This document concerns a putative endonuclease containing a URI domain, from Bacteroidota, and a nanobody against it.

Target: MFRPHYIYILRSQQDGTYYKGYTENYLRRLAEHNNGKSEFTSGKIPWELIYVEELPDIRSALIREKKLKKCKKEYFEWLVLQSSNVLNGNS

Starting nanobody, the first parent (both chains are numbered sequentially from 1): QVQLQESGGGLVQPGGSLRLSCAASGSVSSLALRGWYRQAPGKQREPVAISYSSGGGFYAEPVKGRFTISRDNAQNKVYLQMNSLKPEDTAVYYCWLFDQRRLQNSWGQGTQVTVSS

Structure prediction before any mutation:
Amino acid sequence: MFRPHYIYILRSQQDGTYYKGYTENYLRRLAEHNNGKSEFTSGKIPWELIYVEELPDIRSALIREKKLKKCKKEYFEWLVLQSSNVLNGNS
Amino acid sequence: QVQLQESGGGLVQPGGSLRLSCAASGSVSSLALRGWYRQAPGKQREPVAISYSSGGGFYAEPVKGRFTISRDNAQNKVYLQMNSLKPEDTAVYYCWLFDQRRLQNSWGQGTQVTVSS
Repeated sequence: MFRPHYIYILRSQQDGTYYKGYTENYLRRLAEHNNGKSEFTSGKIPWELIYVEELPDIRSALIREKKLKKCKKEYFEWLVLQSSNVLNGNS
Repeated sequence: QVQLQESGGGLVQPGGSLRLSCAASGSVSSLALRGWYRQAPGKQREPVAISYSSGGGFYAEPVKGRFTISRDNAQNKVYLQMNSLKPEDTAVYYCWLFDQRRLQNSWGQGTQVTVSS
């Protein structure tokens, strides 16, 4: 059974706070955040999905997620425009 | 399906300015991402600027400080102010919209920008 591995970045529309996470389904996960199903993010709804990256396996994805949690916002602002972003119209 | 229409392209000398405008028709989600891409001859289409729904934007490095994206949500428009234009900016510029609720990309037909003496 094929299972995709995504890391993603959300931006809060309330205050611009970034949230980084891992998922197998980024659209379901976005809906969960915006329906208040996550304690950490429920206080800053609504969220918008700005970055999604697919990794080949869960180990790669978790390593990538951990790295993103240590990065500065300037890196995320650069990332949004890269071809690795599946939301990029160049897919 | 949202339809996008660009305007404001043209021929301009190096150092000049242009303002691109993009009108959207149809139902547009408040969570939609809006942006501008460009495609130069023989190259792949590349992102130029992306505006998130709450305002502000992300800019490609070659255009930082020269281009400004803005949006008017009440009129369903997005703009690209292009200053200090260079020959390297010559491309077809495409308006783009991503509807996060419908998971749909929408593209305009493109507007030519030519920077040449």

Every structure and every effect described here is computed; no binding measurement stands behind any of it.

The first design carries two mutations in CDR2, S54D and G56A. In the parent, Ser54 hydrogen-bonds to the target's Arg11 and rests against its Gln13, while Gly56 has no lasting contact with the target. The pair is predicted to be deleterious, so the parent is unchanged. The model gives no dependable placement for either new side chain. An acid near Arg11 sounds reasonable on charge alone, so the contacts leave this result unexplained, and the two mutations cannot be separated.

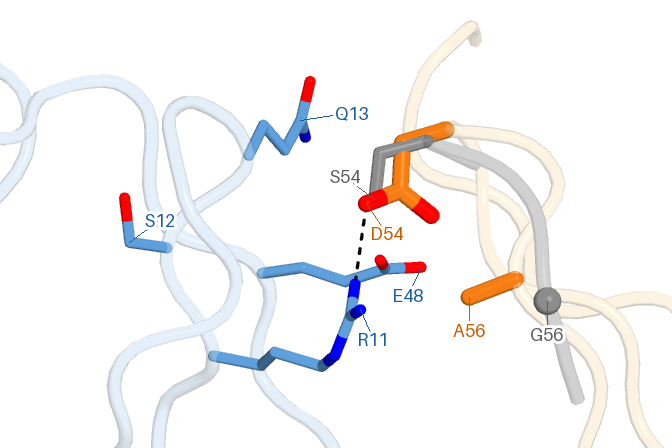
S54D and G56A near target residues Arg11, Ser12, Gln13 and Glu48, with the old side chains in gray, the new ones in orange and the target's residues in blue. Only one of the repeated predictions is pictured each time, with dashes for its possible hydrogen bonds; the text counts only contacts that most of the models share.

Next come S30Y in CDR1 and Y52Q in CDR2. Ser30 has no lasting contact with the target, but Tyr52 hydrogen-bonds to Arg11 and lies against both Arg11 and Glu48. This design underperforms the parent in silico and is set aside. Neither new residue can be placed reliably. Gln has no aromatic ring, so it probably covers Arg11 and Glu48 less well than Tyr does, though S30Y may share the blame.

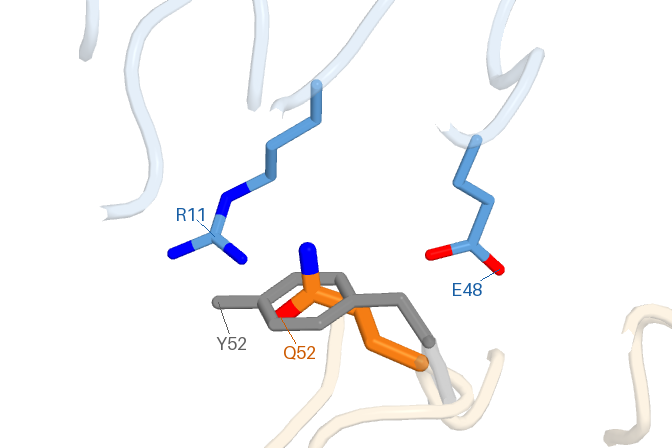
Y52Q, shown with target residues Arg11 and Glu48.

The following design combines S54W in CDR2 with Q100T in CDR3. Ser54 has the Arg11 hydrogen bond and Gln13 contact already described; the side chain of Gln100 hydrogen-bonds to the backbone of the target's Leu49 and also lies against that residue. Together the mutations are computed to be strongly unfavorable, and the parent stands. No trustworthy contacts emerge for Trp54 or Thr100. One likely factor is that Thr lacks the amide group with which Gln reaches the Leu49 backbone.

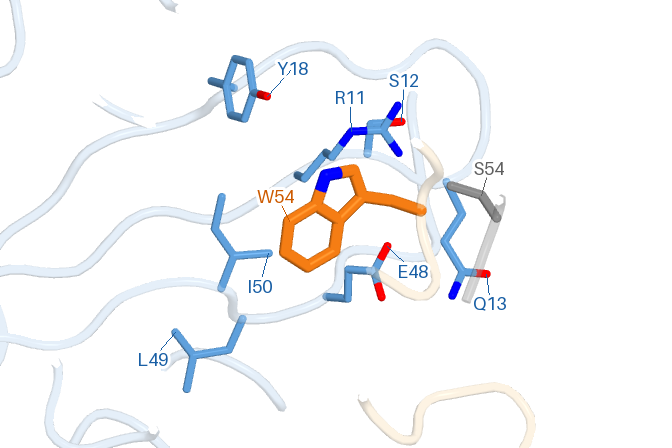
S54W laid onto the earlier design's pose, near target residues Arg11, Gln13, Tyr18, Glu48 and Ile50.

R102L is a single mutation in CDR3. Arg102 makes no lasting contact with the target. The change is predicted to be neutral, and the parent is kept. Leu102 has no lasting contact either, so there is probably little at this position for the target to notice, whether the side chain is charged or greasy.

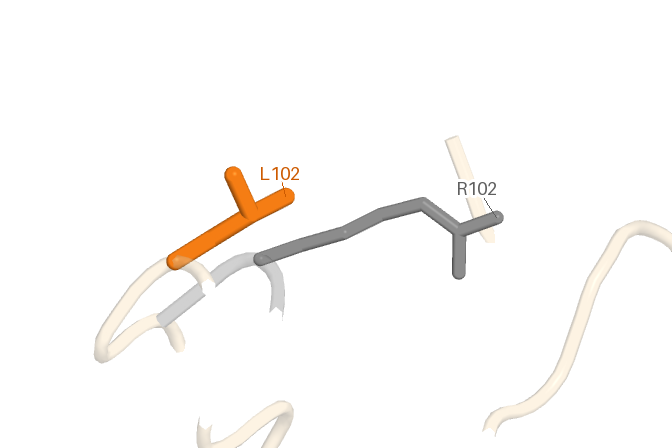
R102L, at a position with no target residue close enough to be drawn.

Another design pairs S53Y in CDR2 with W96F in CDR3. The side chain of Ser53 hydrogen-bonds to Gln13 and Glu48 of the target, and its backbone makes a further hydrogen bond to Glu48. Trp96 sits against Gly89. The combination is predicted to diminish binding severely, and neither mutation is carried forward. The new residues have no well-defined position in the model. Tyr is much larger than Ser and may not fit so close to Gln13 and Glu48, but W96F could also contribute.

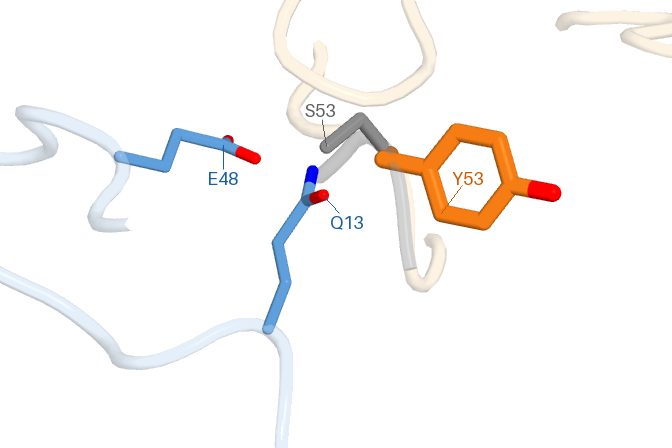
S53Y, shown with target residues Gln13 and Glu48.

L31E in CDR1 is then joined with F58M in CDR2. Leu31 only grazes Gln13, whereas Phe58 is well buried against Ile50, Glu77, Val80 and Leu81. In silico, this design underperforms by a wide margin, leaving the parent in place. The model does not settle on contacts for Glu31 or Met58. Replacing a greasy side chain with a charged one at position 31 may be part of the problem; how much F58M adds is unknown.

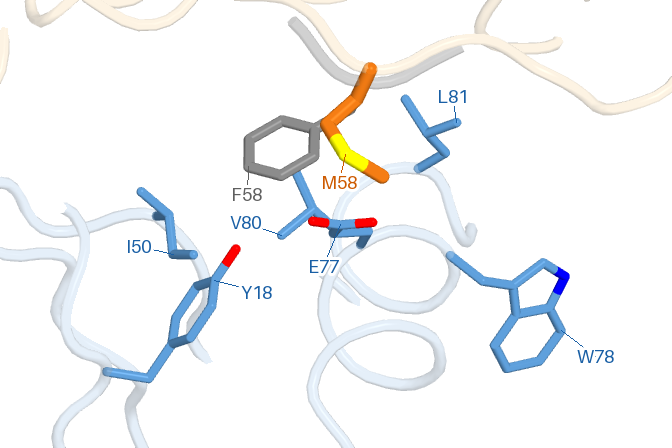
F58M, shown with target residues Tyr18, Ile50, Glu77, Val80 and Leu81.

The same CDR1 position is changed alone in L31I, starting again from Leu31 and its slight contact with Gln13. This mutation is predicted to be neutral, and the parent is retained. Ile31 has no lasting contact with the target. Since Leu and Ile are alike in size and greasiness, a small effect is unsurprising.

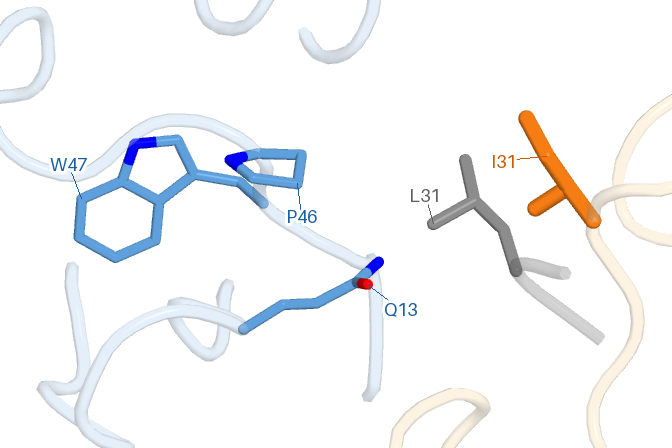
L31I, shown with target residues Gln13, Pro46 and Trp47.

L33I, also in CDR1, is another single mutation. Leu33 lies at the edge of the interface, lightly touching Glu48 and Leu49. The swap is computed to be unfavorable, so Leu33 stays. Ile33 is not placed with any certainty. Leu and Ile have the same size and polarity, and the contacts do not show why one should be preferred here.

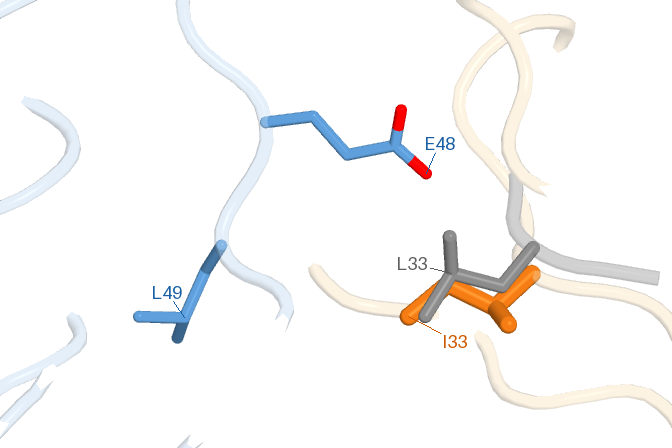
L33I, shown with target residues Glu48 and Leu49.

Two acids enter CDR2 together in S54E and F58E. Ser54 faces Arg11 and Gln13, and Phe58 covers Ile50, Glu77, Val80 and Leu81. The double mutation is predicted to be highly deleterious, and the parent does not change. Neither Glu gets a reliable position. At 58, a negative charge would probably be a poor match for a greasy patch that also borders the target's own Glu77. What S54E does by itself remains hidden.

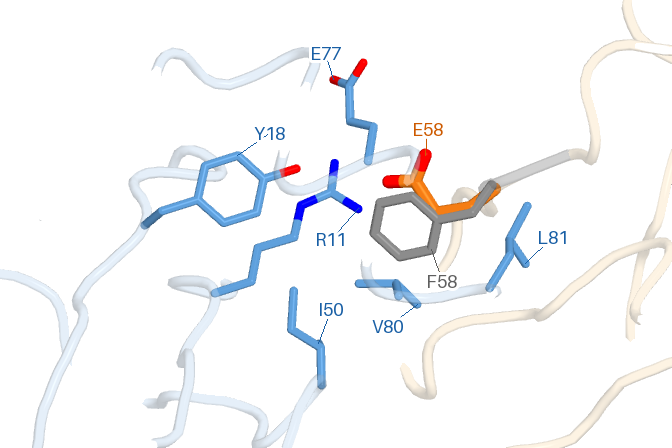
F58E, shown with target residues Ile50, Glu77, Val80 and Leu81.

S53R changes Ser53 alone. Here the parent has its side-chain hydrogen bonds to Gln13 and Glu48 and its backbone hydrogen bond to Glu48. The mutation is predicted to diminish binding, and Ser53 is kept. The model offers no firm contacts for Arg53. A positive charge might have suited Glu48, so the greater bulk of Arg is the likelier difficulty.

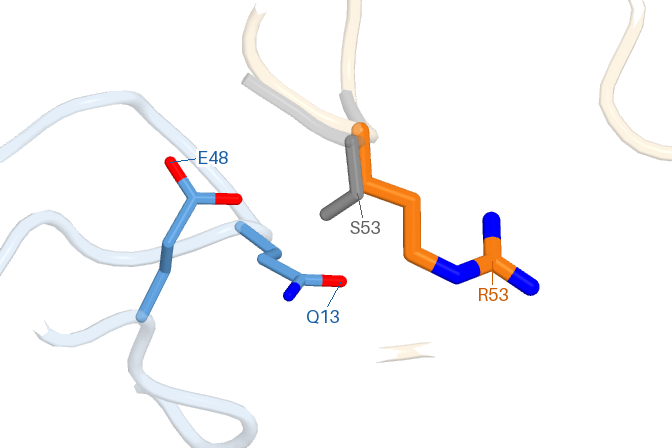
S53R, shown with target residues Gln13 and Glu48.

S54L and F58I come next, both in CDR2. Ser54 contributes its hydrogen bond to Arg11 and its contact with Gln13, and Phe58 its broad contact with Ile50, Glu77, Val80 and Leu81. This design outperforms the parent in silico and becomes the new parent, carrying Leu54 and Ile58. Leu54 still rests against Gln13, and Ile58 keeps Glu77, Val80 and Leu81 but not Ile50. Nearby, Tyr52 exchanges its hydrogen bond to Arg11 for one to the target's Tyr18. Ile is smaller than Phe yet still greasy, which may suit this patch, but the gain belongs to the pair.

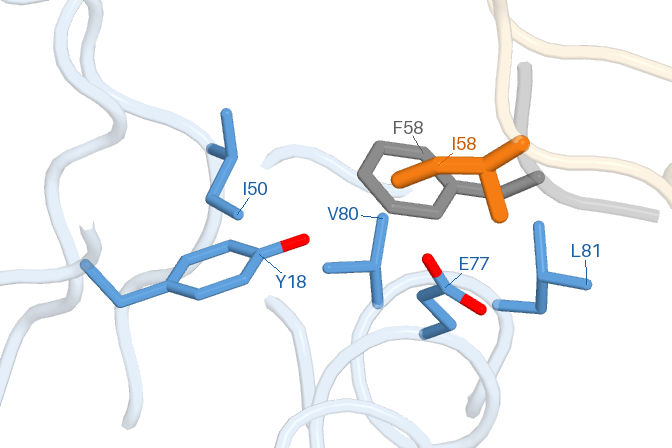
F58I, shown with target residues Ile50, Glu77, Val80 and Leu81.

On this parent, G56A in CDR2 is combined with Q100N in CDR3. Gly56 has no lasting contact; the side chain of Gln100 hydrogen-bonds to the Leu49 backbone. The design is computed to be unfavorable, and the parent holds. Ala56 touches nothing lasting, while Asn100 keeps the hydrogen bond and lies against Leu30 and Leu49. Tyr52 gains contact with Glu48 and Ile50 but gives up its hydrogen bond to Tyr18, and Arg45 loses one to Asn90. With gains and losses so mixed, the contacts do not explain the result.

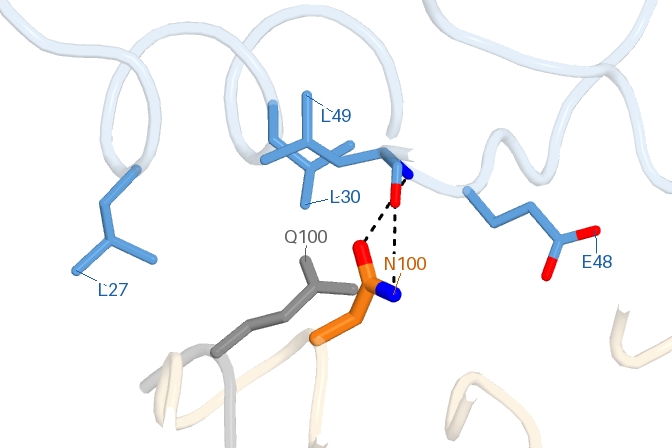
Q100N, shown with target residues Leu27, Leu30, Glu48 and Leu49.

L33T returns to CDR1 as a single mutation. In this parent, Leu33 sits against the target's Leu87. The change is predicted to be beneficial, and Thr33 enters the new parent. Thr33 hydrogen-bonds to Glu48. Around it, Tyr52 lies against Glu48 and Ile50, and Leu103 reaches Leu49, while Trp96 leaves Gly89 and the hydrogen bonds from Arg45 to Asn90 and Tyr52 to Tyr18 disappear. A plausible reason is that a polar side chain suits the neighborhood of Glu48 better than a purely greasy one.

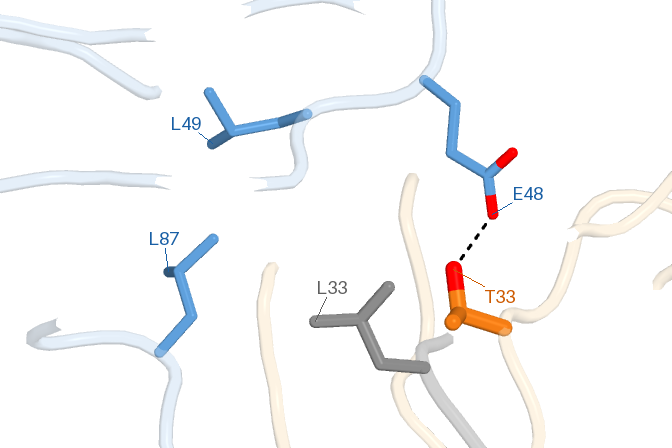
L33T, shown with target residues Glu48, Leu49 and Leu87.

I58V in CDR2 is now paired with Q100N in CDR3. Ile58 touches Glu77, Val80 and Leu81; Gln100 lies against Glu48 and Leu49, and its side chain hydrogen-bonds to the Leu49 backbone. The pair is predicted to boost binding, so Val58 and Asn100 join the parent. Val58 keeps all its partner's old neighbors. Asn100 retains the hydrogen bond and now meets Leu30 and Glu48. Phe98 shifts from Leu87 to Leu27 and Leu30, and Leu31 gains Glu48, whereas Ile50 lets go of Leu81 and Leu103 of Tyr26. Asn probably works because it is shorter than Gln but has the same amide group. Yet it fared poorly beside G56A in the previous parent, so its own effect is uncertain.

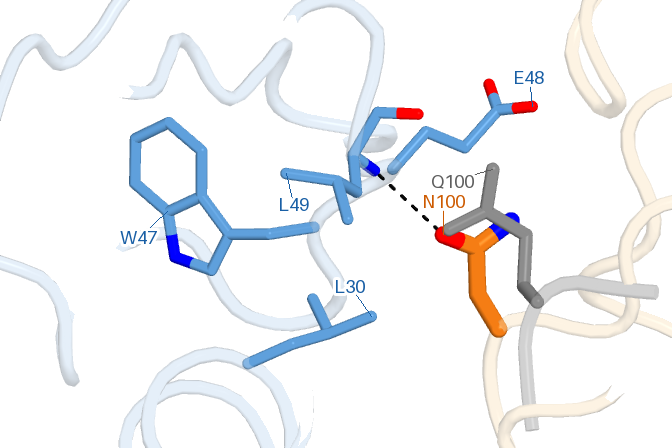
Q100N, shown with target residues Leu30, Trp47, Glu48 and Leu49.

Neighboring CDR2 residues change together in Y52K and S53D. Tyr52 lies against Arg11, Glu48 and Ile50, and Ser53 hydrogen-bonds to Glu48 through both side chain and backbone. The design is predicted to be severely deleterious, and the parent remains. The nanobody also docks differently: Lys52 lightly grazes Asn35 and Gly36, while Asp53 forms a salt bridge with Lys37, lies against Asn35 and Lys37, and shares a backbone hydrogen bond with Asn35. Asp beside Glu48 would set two negative charges together, which may disfavor the original pose.

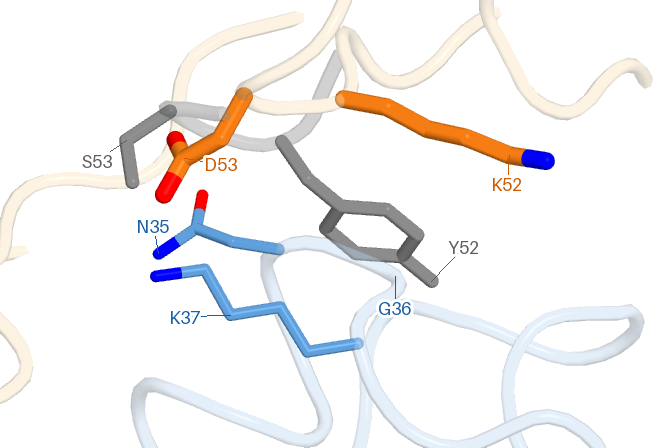
Y52K and S53D in the new pose, with the old binder laid onto it, near target residues Asn35, Gly36 and Lys37.

Y52V in CDR2 then accompanies N100W in CDR3. Tyr52 covers Arg11, Glu48 and Ile50; Asn100 sits against Leu30 and Glu48, with its side chain hydrogen-bonded to the Leu49 backbone. By computation the two are strongly unfavorable, and the parent keeps Tyr52 and Asn100. Neither replacement has a dependable position. Trp is far bulkier than Asn and may not fit in its place, although the loss of Tyr52 could matter as much.

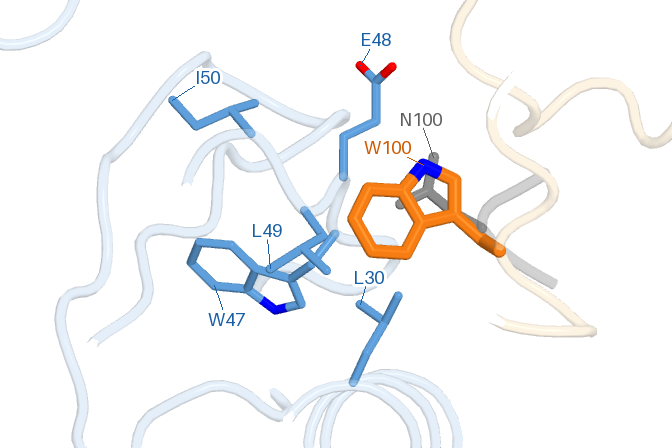
N100W laid onto the earlier design's pose, near target residues Leu30, Trp47, Glu48 and Leu49.

A32T in CDR1 is combined with L54D in CDR2. Ala32 makes only slight contact with Glu48, and Leu54 rests against Gln13. The design outperforms the parent in silico, and both mutations are accepted. Thr32 still meets Glu48 only slightly, but Asp54 forms a salt bridge with Arg11. Val58 loses its contact with Val80. The attraction of opposite charges is the likeliest source of the gain, with A32T's share unknown. Asp54 also appeared beside G56A in a design predicted to be deleterious, so its benefit may depend on the surrounding sequence.

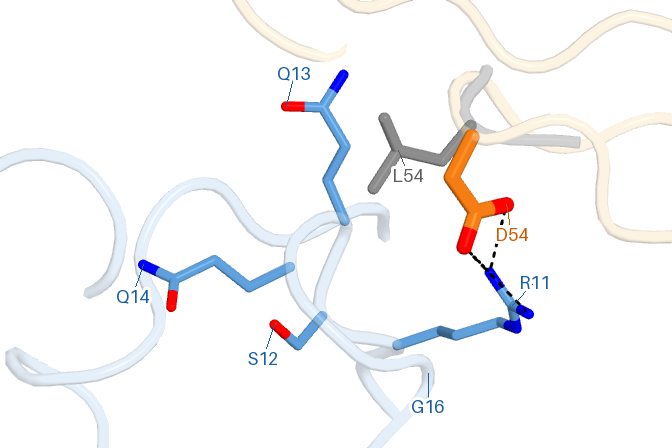
L54D, shown with target residues Arg11, Ser12 and Gln13.

This last design is the overall best, and its predicted advantage over the starting nanobody is large. It differs by A32T, L33T, S54D, F58V and Q100N.

Final nanobody: QVQLQESGGGLVQPGGSLRLSCAASGSVSSLTTRGWYRQAPGKQREPVAISYSDGGGVYAEPVKGRFTISRDNAQNKVYLQMNSLKPEDTAVYYCWLFDNRRLQNSWGQGTQVTVSS

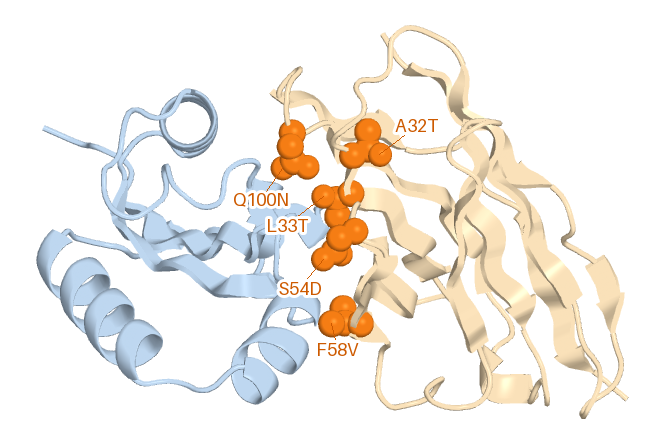
The whole final complex, with the target in pale blue, the binder in pale orange and the side chains that differ from the start as orange spheres.

For this target, the predictions favor a CDR2 that grips the strand around Glu48 and the nearby Arg11. Position 52 seems to need an aromatic Tyr: Gln, Lys and Val all appear in losing designs, though never alone. Position 53 favors a small Ser. Arg is unfavorable there by itself, and Tyr and Asp lose in company. At 54, Asp can pair with Arg11, but acids there also appear in losing designs, so context matters.

Position 58 favors a compact, greasy side chain against Glu77 and Leu81. Ile and Val appear in improved designs, Met and Glu in poor ones, always with a partner. In CDR1, Thr33 has the clearest support, since it was tested alone and meets Glu48; position 31 tolerates Leu or Ile. In CDR3, Asn100 offers an amide to the Leu49 backbone, while Phe98 and Leu103 supply greasy contact with Leu27 and Leu30, though neither was varied.

The predictions advise against bulk at 53, charge at 58 and the loss of the amide at 100. Gly56 is best left alone, with some doubt, because Ala appeared only in losing pairs. Position 102 appears free to vary.